Researcher: An arginine, with its long, positively charged side chain, stands on a strand of our target, Far upstream element-binding protein 1. The target sequence is: SMNAVQEIMIPASKAGLVIGKGGETIKQLQERAGVKMVMIQDGPQNTGADKPLRITGDPYKVQQAKEMVLELIRDQG
The starting antibody Fv, numbered sequentially along each chain, is: VH: EVQLLESGGGLVQPGGSLRLSCAASGLTLSYYTMTWVRQAPGKGLEWVSGILSGDDETYYADSVKGRFTISRDNSKNTLYLQMNSLRAEDTAVYYCAKAESYFSLLAYWGQGTLVTVSS VL: DIQMTQSPSSLSASVGDRVTITCRSSQGILNNLAWYQQKPEKAPQSLIYAASNLQSGVPSRFSGSGSGTDFTLTISNLQPEDFATYYCQQVFVIPTTFGGGTKVEIK

A model of the two together, with the target as the first chain:
Amino acid sequence: SMNAVQEIMIPASKAGLVIGKGGETIKQLQERAGVKMVMIQDGPQNTGADKPLRITGDPYKVQQAKEMVLELIRDQG
Amino acid sequence: EVQLLESGGGLVQPGGSLRLSCAASGLTLSYYTMTWVRQAPGKGLEWVSGILSGDDETYYADSVKGRFTISRDNSKNTLYLQMNSLRAEDTAVYYCAKAESYFSLLAYWGQGTLVTVSS
Amino acid sequence: DIQMTQSPSSLSASVGDRVTITCRSSQGILNNLAWYQQKPEKAPQSLIYAASNLQSGVPSRFSGSGSGTDFTLTISNLQPEDFATYYCQQVFVIPTTFGGGTKVEIK
Repeated sequence: SMNAVQEIMIPASKAGLVIGKGGETIKQLQERAGVKMVMIQDGPQNTGADKPLRITGDPYKVQQAKEMVLELIRDQG
Repeated sequence: EVQLLESGGGLVQPGGSLRLSCAASGLTLSYYTMTWVRQAPGKGLEWVSGILSGDDETYYADSVKGRFTISRDNSKNTLYLQMNSLRAEDTAVYYCAKAESYFSLLAYWGQGTLVTVSS
Repeated sequence: DIQMTQSPSSLSASVGDRVTITCRSSQGILNNLAWYQQKPEKAPQSLIYAASNLQSGVPSRFSGSGSGTDFTLTISNLQPEDFATYYCQQVFVIPTTFGGGTKVEIK
């Protein structure tokens, strides 16, 4: 009933894996987990550092989404 | 040096309006998620509203939804809280605060501005 | 909404004591919990994020623990400047919510 707004820090070198070609991977992750995902663009954080992935949705689906993303970046090393 | 300075508080009758301001120095407000938190005299802390970095999506506590509007003016580096249809239970010190990582920690707080809603 | 229940609401202690404050959420929040200290007539200050991580500049006598629904703030070797009110805050869901506060008073 409540939405969570959470983020995880993605190494800059792996942001492309999460987003995928033409945004395909992040769209599939969003659909599969039932959450909204946004990779946060440049701001005070520099471009060579980790990038926040903001995940919004049902609290338990957000937890599942975080696990799916962490699995993805670990497996694609 | 980072500083958040609230202003605009005062005495107002029920049903009235006030606009609170939070002027920032030493940081660029548009880069950060910003929040308003209030504290009624002798009571605890209550989150009121937030505005996300990036897309400026806004969120409100149920107690203020439809009456309060959070916004910011990036050219003035200032956060606002427009408070309409004020009620006695809105009496509180109002703080602006800078969030780290989307509501996960309120790392910098202003000193607060007092709003008193009384006949 | 997730309710946060702090206990005790107040406690009395002496300099040098070890004090423990608890915070319980009405549903699981993983480690999405922050702790704040507020002195009279002042704004709150952040102490701990993600249940157990000390904010920069916070003395090591402060520690946080817990996950899920049960969380603890511990102050070892209580100092005169630690007499204050402490609040927990869940940051798992919107609206984020604070506990009712725990006032730590000098005995």

Modeller: That arginine is the target's Arg54. All the structures and binding effects we discuss are computed, not measured.

Researcher: Where does VH S101N, in CDR-H3, stand relative to the start?

Modeller: Behind it, by prediction. Neither design settles reliably on the target, so contacts cannot explain the drop. The start remains the template, our best design so far.

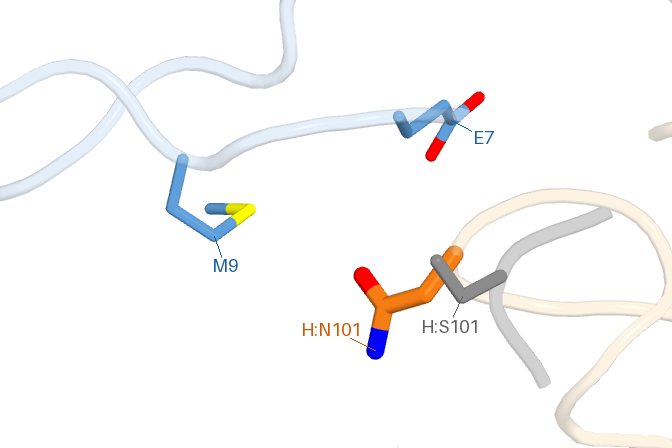
VH S101N near target Glu7 and Met9, with the old side chain gray, the new one orange and target residues blue. Here and below, any dashes link polar atoms that lie close in one sampled model; the text counts only contacts that most of the models share.

Researcher: Should VH S101T and Y102I, with F92Y in VL CDR-L3, bind worse?

Modeller: No, they are predicted to bind better, and this mutant becomes the template. A defined pose emerges. VH Ile102 lies against target Val5, Glu7 and Arg54, VH Thr101 grazes Glu7, and VL Tyr92 rests on Pro59, in a target helix. The swaps arrive together, so they share the credit.

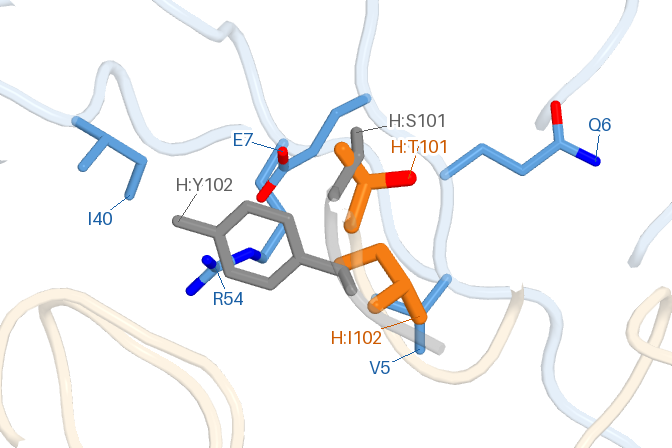
VH Y102I and S101T with target Val5, Gln6, Glu7, Ile40 and Arg54.

Researcher: Would VH S104Q with VL V93A be a gain or a loss?

Modeller: A predicted gain, and both carry forward. VH Ser104 has no lasting contact, whereas the longer glutamine hydrogen-bonds to target Gln6. VL Ala93 keeps valine's contact with target Met2 but gives up Asn3 and Pro59. Elsewhere, VL Asn32 bonds to Gln6, VH Tyr59 meets Val5 and VL Tyr92 reaches Gln63. Pairing amides around Gln6 plausibly helps, though neither swap is isolated.

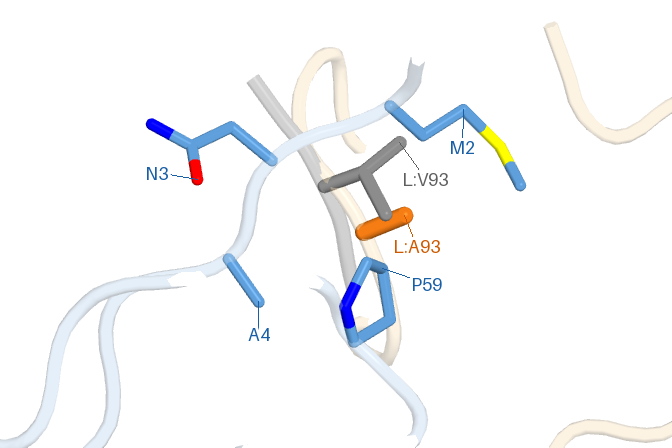
VL V93A with target Met2, Asn3, Ala4 and Pro59.

Researcher: Does VH Y32S with T101Y leave binding unchanged?

Modeller: No, predicted binding goes down, so the template stays. Serine in CDR-H1 loses VH Tyr32's light touch on target Pro44, and VH Tyr101 fails to keep threonine's contact with Glu7. VH Ile102 also leaves Arg54. Either swap could be responsible.

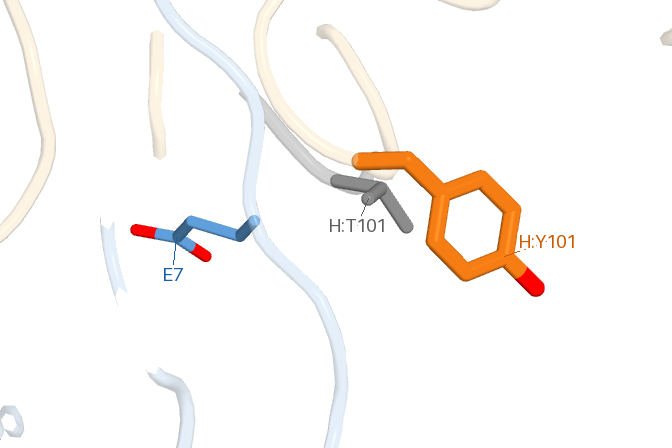
VH T101Y with target Glu7.

Researcher: Do VH L52I and S53G, with VL A93V, make the binder stickier?

Modeller: No, far less sticky in the model, and we drop them. In the template's CDR-H2, VH Leu52 lies against target Val5 and Arg54, and Ser53 hydrogen-bonds to Arg54, while VL Ala93 touches Met2. The mutant has no dependable pose. Glycine removes a hydroxyl and the other swaps put branches beside the backbone, but their effects cannot be separated.

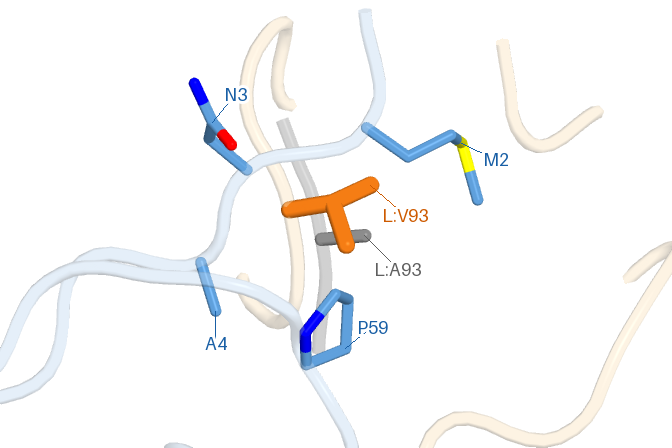
VL A93V with target Met2, Asn3, Ala4 and Pro59.

Researcher: Where does VH I102Y, restoring the original tyrosine, stand?

Modeller: Far behind the template, as computed, so isoleucine stays. It nestles among target Val5, Glu7 and Arg54, whereas tyrosine leaves the pose uncertain. The ring is probably too bulky for that spot.

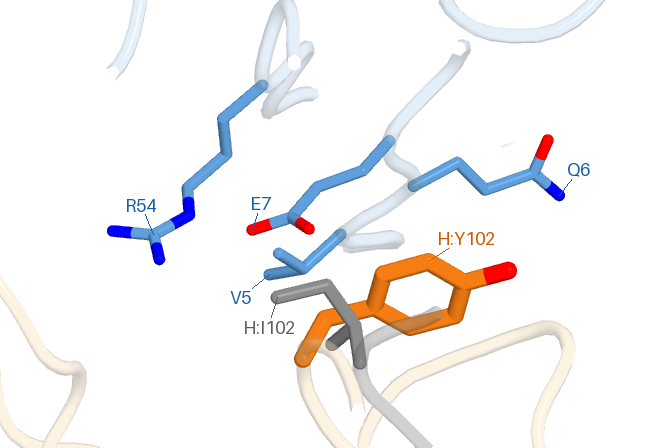
VH I102Y with target Val5, Gln6, Glu7 and Arg54.

Researcher: Should VL L30S, in CDR-L1, bind worse?

Modeller: No, it should bind better, by prediction, and becomes the template. VL Leu30 presses on target Gln63. Serine only brushes it, and VL Asn32 gains a hydrogen bond to it. I infer that the smaller side chain lets this glutamine find a polar partner.

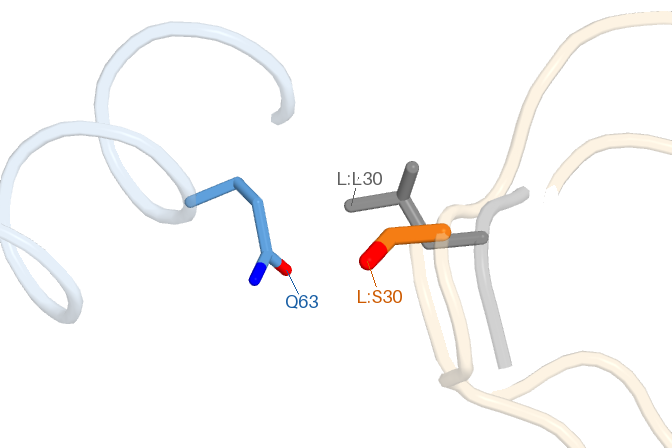
VL L30S with target Gln63.

Researcher: On this template, is VH I102Y a gain or a loss?

Modeller: A large predicted loss, so it is set aside. VH Ile102 covers target Val5, Gln6 and Glu7. Tyrosine sits farther along the strand, on Glu7 and Met9, abandoning Val5 and Gln6. That again suggests too little room for a ring.

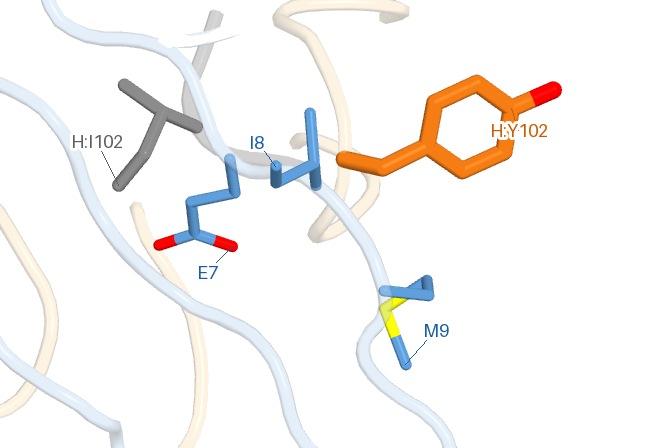
VH I102Y with target Glu7, Ile8 and Met9, the old binder laid onto the new pose.

Researcher: Does VL T96W, in CDR-L3, leave binding unchanged?

Modeller: No, modelled binding falls, and we keep threonine, although it makes no persistent target contact. Tryptophan just reaches target Val5, but VH Ile102 trades Val5 and Gln6 for Met9, and VL Asn32 loses its bond to Gln6. A new salt bridge from VH Asp55 to target Lys36 does not compensate. The big indole seems to disturb the central contacts.

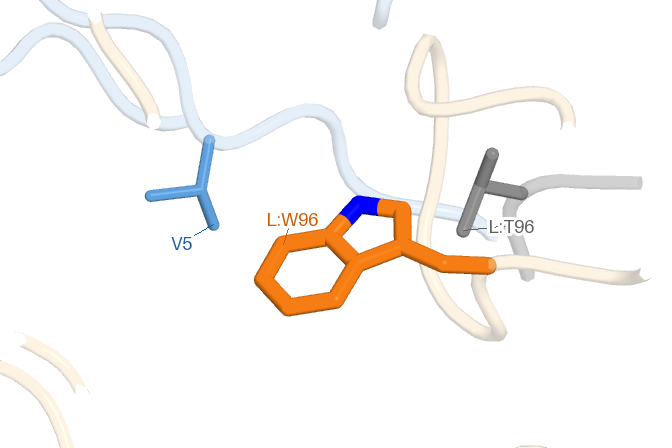
VL T96W with target Val5.

Researcher: Do VH S53N and Y59R, with VL I94V, make it stickier?

Modeller: No, it is predicted to be much less sticky, and the template holds. VH Ser53 normally bonds to target Arg54, VH Tyr59 and VL Ile94 both touch Val5, and Ile94 pairs backbone to backbone with Asn3. The mutant has no credible placement. Weaker nonpolar cover for Val5 may contribute, but no single swap can be blamed.

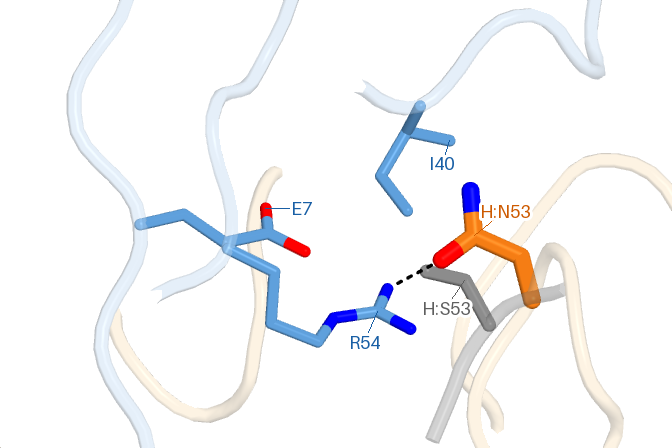
VH S53N with target Glu7, Ile40 and Arg54.

Researcher: Where does VH S53I stand on its own?

Modeller: Far behind in the prediction, so serine stays. VH Ser53 bonds to target Arg54 through both backbone and side chain. Isoleucine keeps only the backbone bond, and neighbouring VH Leu52 loses Val5. A small hydroxyl apparently suits the arginine's charged tip better than a branched hydrocarbon does.

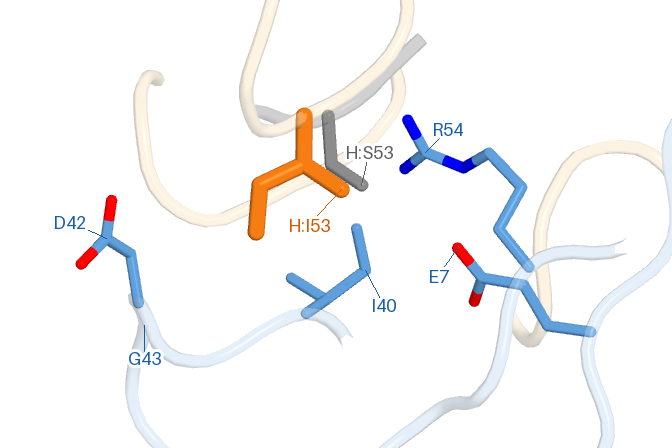
VH S53I with target Glu7, Ile40, Asp42, Gly43 and Arg54.

Researcher: Should VH Y31F, in CDR-H1, bind worse?

Modeller: No, it is expected to bind about the same, and the template keeps tyrosine. Both rings lie on Gly43 and Pro44 in a target loop, so the hydroxyl appears dispensable.

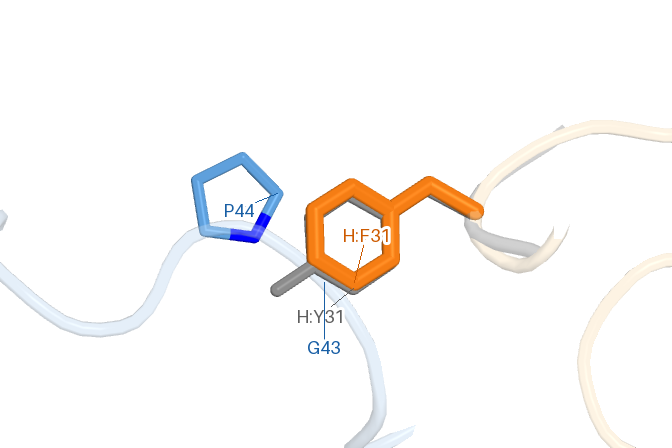
VH Y31F with target Gly43 and Pro44.

Researcher: Would VH L52Y be a gain or a loss?

Modeller: A heavy computed loss, so leucine remains. Leucine spans target Val5 and Arg54, while tyrosine keeps only Arg54 and the pose shifts. VH Tyr59 loses Val5, and VH Ile102 loses Val5 and Gln6. VH Asp55 and Glu57 gain salt bridges to target Lys36, and Asp55 meets Val38, but these apparently cannot replace the fit around Val5.

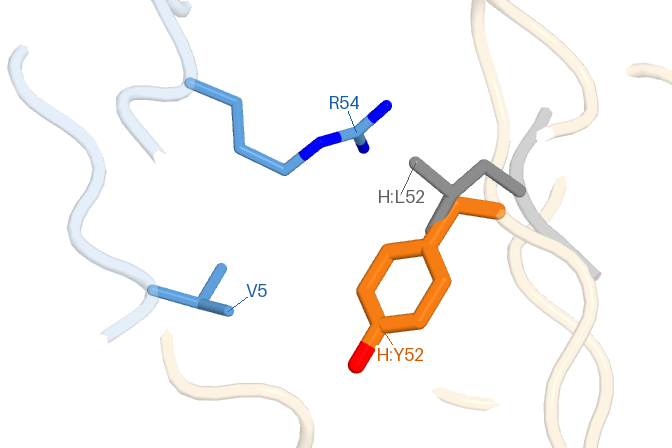
VH L52Y with target Val5 and Arg54, the old binder laid onto the new pose.

Researcher: Do VH Y31H and Y59E, with VL A93T, leave binding unchanged?

Modeller: No, predicted binding drops sharply, and none is kept. In the template, VH Tyr31 rests on target Gly43 and Pro44, VH Tyr59 on Val5, and VL Ala93 on Met2 and Pro59. The mutant's placement is unresolved. Each swap brings more polarity to a largely nonpolar contact, which may matter, though none is tested alone.

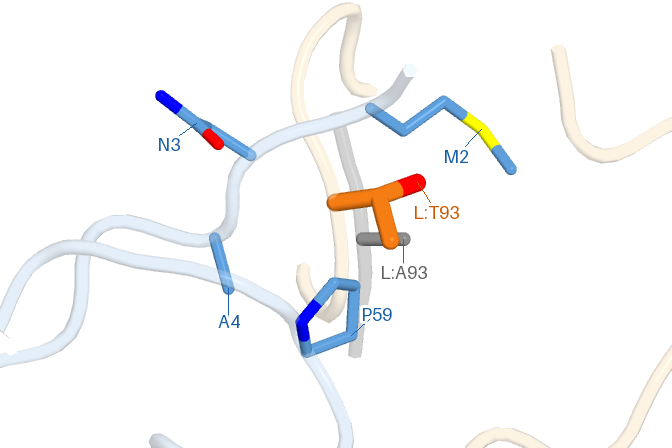
VL A93T with target Met2, Asn3, Ala4 and Pro59.

Researcher: Does VH L52K make it stickier?

Modeller: No, far less sticky as modelled, and we retain leucine. Its contacts with target Val5 and Arg54 give way to an uncertain pose. Lysine would put positive charge beside both an arginine and a nonpolar valine. Since tyrosine also fares badly, both shape and hydrophobicity probably matter here.

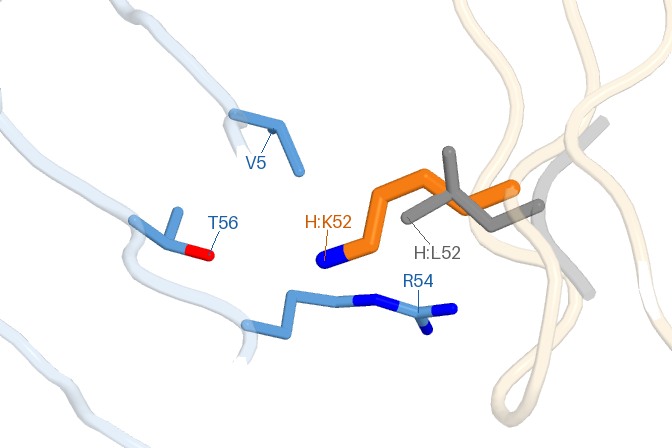
VH L52K with target Val5, Arg54 and Thr56, the mutant laid onto the earlier design's pose.

Researcher: Where does VH I102V stand?

Modeller: Ahead, by prediction, and it becomes the template. Valine keeps isoleucine's contacts with target Val5, Gln6 and Glu7. VH Gln104 now lies against Gln6, and VL Ile94 against Asn3 and Ala4. Losing one carbon may let these neighbours settle closer, consistent with tyrosine being too large.

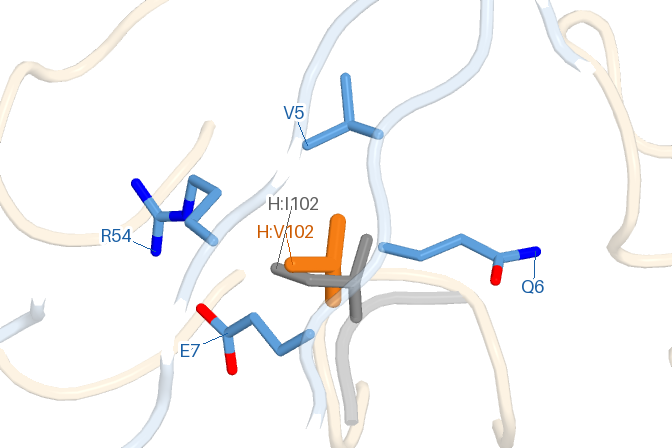
VH I102V with target Val5, Gln6, Glu7 and Arg54.

Researcher: Which design is best overall?

Modeller: That last mutant, carrying VH S101T, Y102V and S104Q, and VL L30S, F92Y and V93A. It has a confidently modelled interface and is predicted to bind far better than the start. Its sequence is: VH: EVQLLESGGGLVQPGGSLRLSCAASGLTLSYYTMTWVRQAPGKGLEWVSGILSGDDETYYADSVKGRFTISRDNSKNTLYLQMNSLRAEDTAVYYCAKAETVFQLLAYWGQGTLVTVSS VL: DIQMTQSPSSLSASVGDRVTITCRSSQGISNNLAWYQQKPEKAPQSLIYAASNLQSGVPSRFSGSGSGTDFTLTISNLQPEDFATYYCQQVYAIPTTFGGGTKVEIK

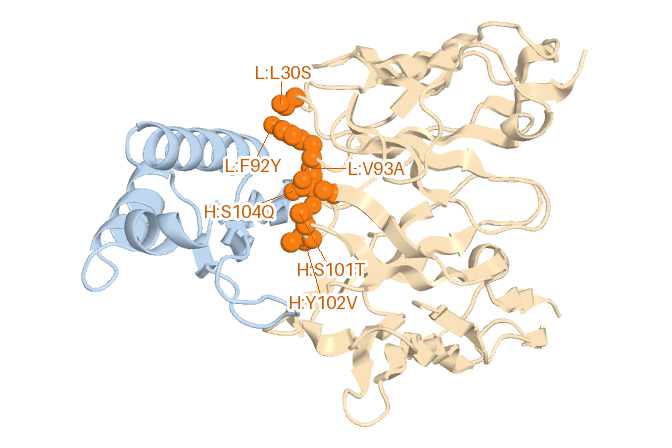
The whole final complex, target pale blue and binder pale orange, with side chains that differ from the start as orange spheres.

Researcher: What does this target want from a binder?

Modeller: The predictions favor a close fit along the target strand from Met2 to Glu7. Val5 takes nonpolar cover from VH Leu52, VH Tyr59, VL Ile94 and a compact, branched residue at VH 102, where valine does best of those tried. VL Ile94 also pairs with the backbone of Asn3.

Polar target residues are matched by hydrogen-bonding partners: VH Ser53 for Arg54, VL Asn32 for Gln6 and Gln63, the VL Val91 backbone for Gln6, and VH Gln104, which lies on Gln6, for the backbone of Glu7. At the edges, the models favor a small residue at VL 30 and accept tyrosine or phenylalanine at VH 31 over Gly43 and Pro44. VL Tyr92 rests on Pro59 and Gln63 and bonds to the backbone of Tyr60.

The predictions disfavor large rings at VH 52, VH 102 and VL 96, positive charge at VH 52, a bulky nonpolar residue at VH 53, and salt bridges to target Lys36 gained at the expense of contacts with Val5 and Gln6.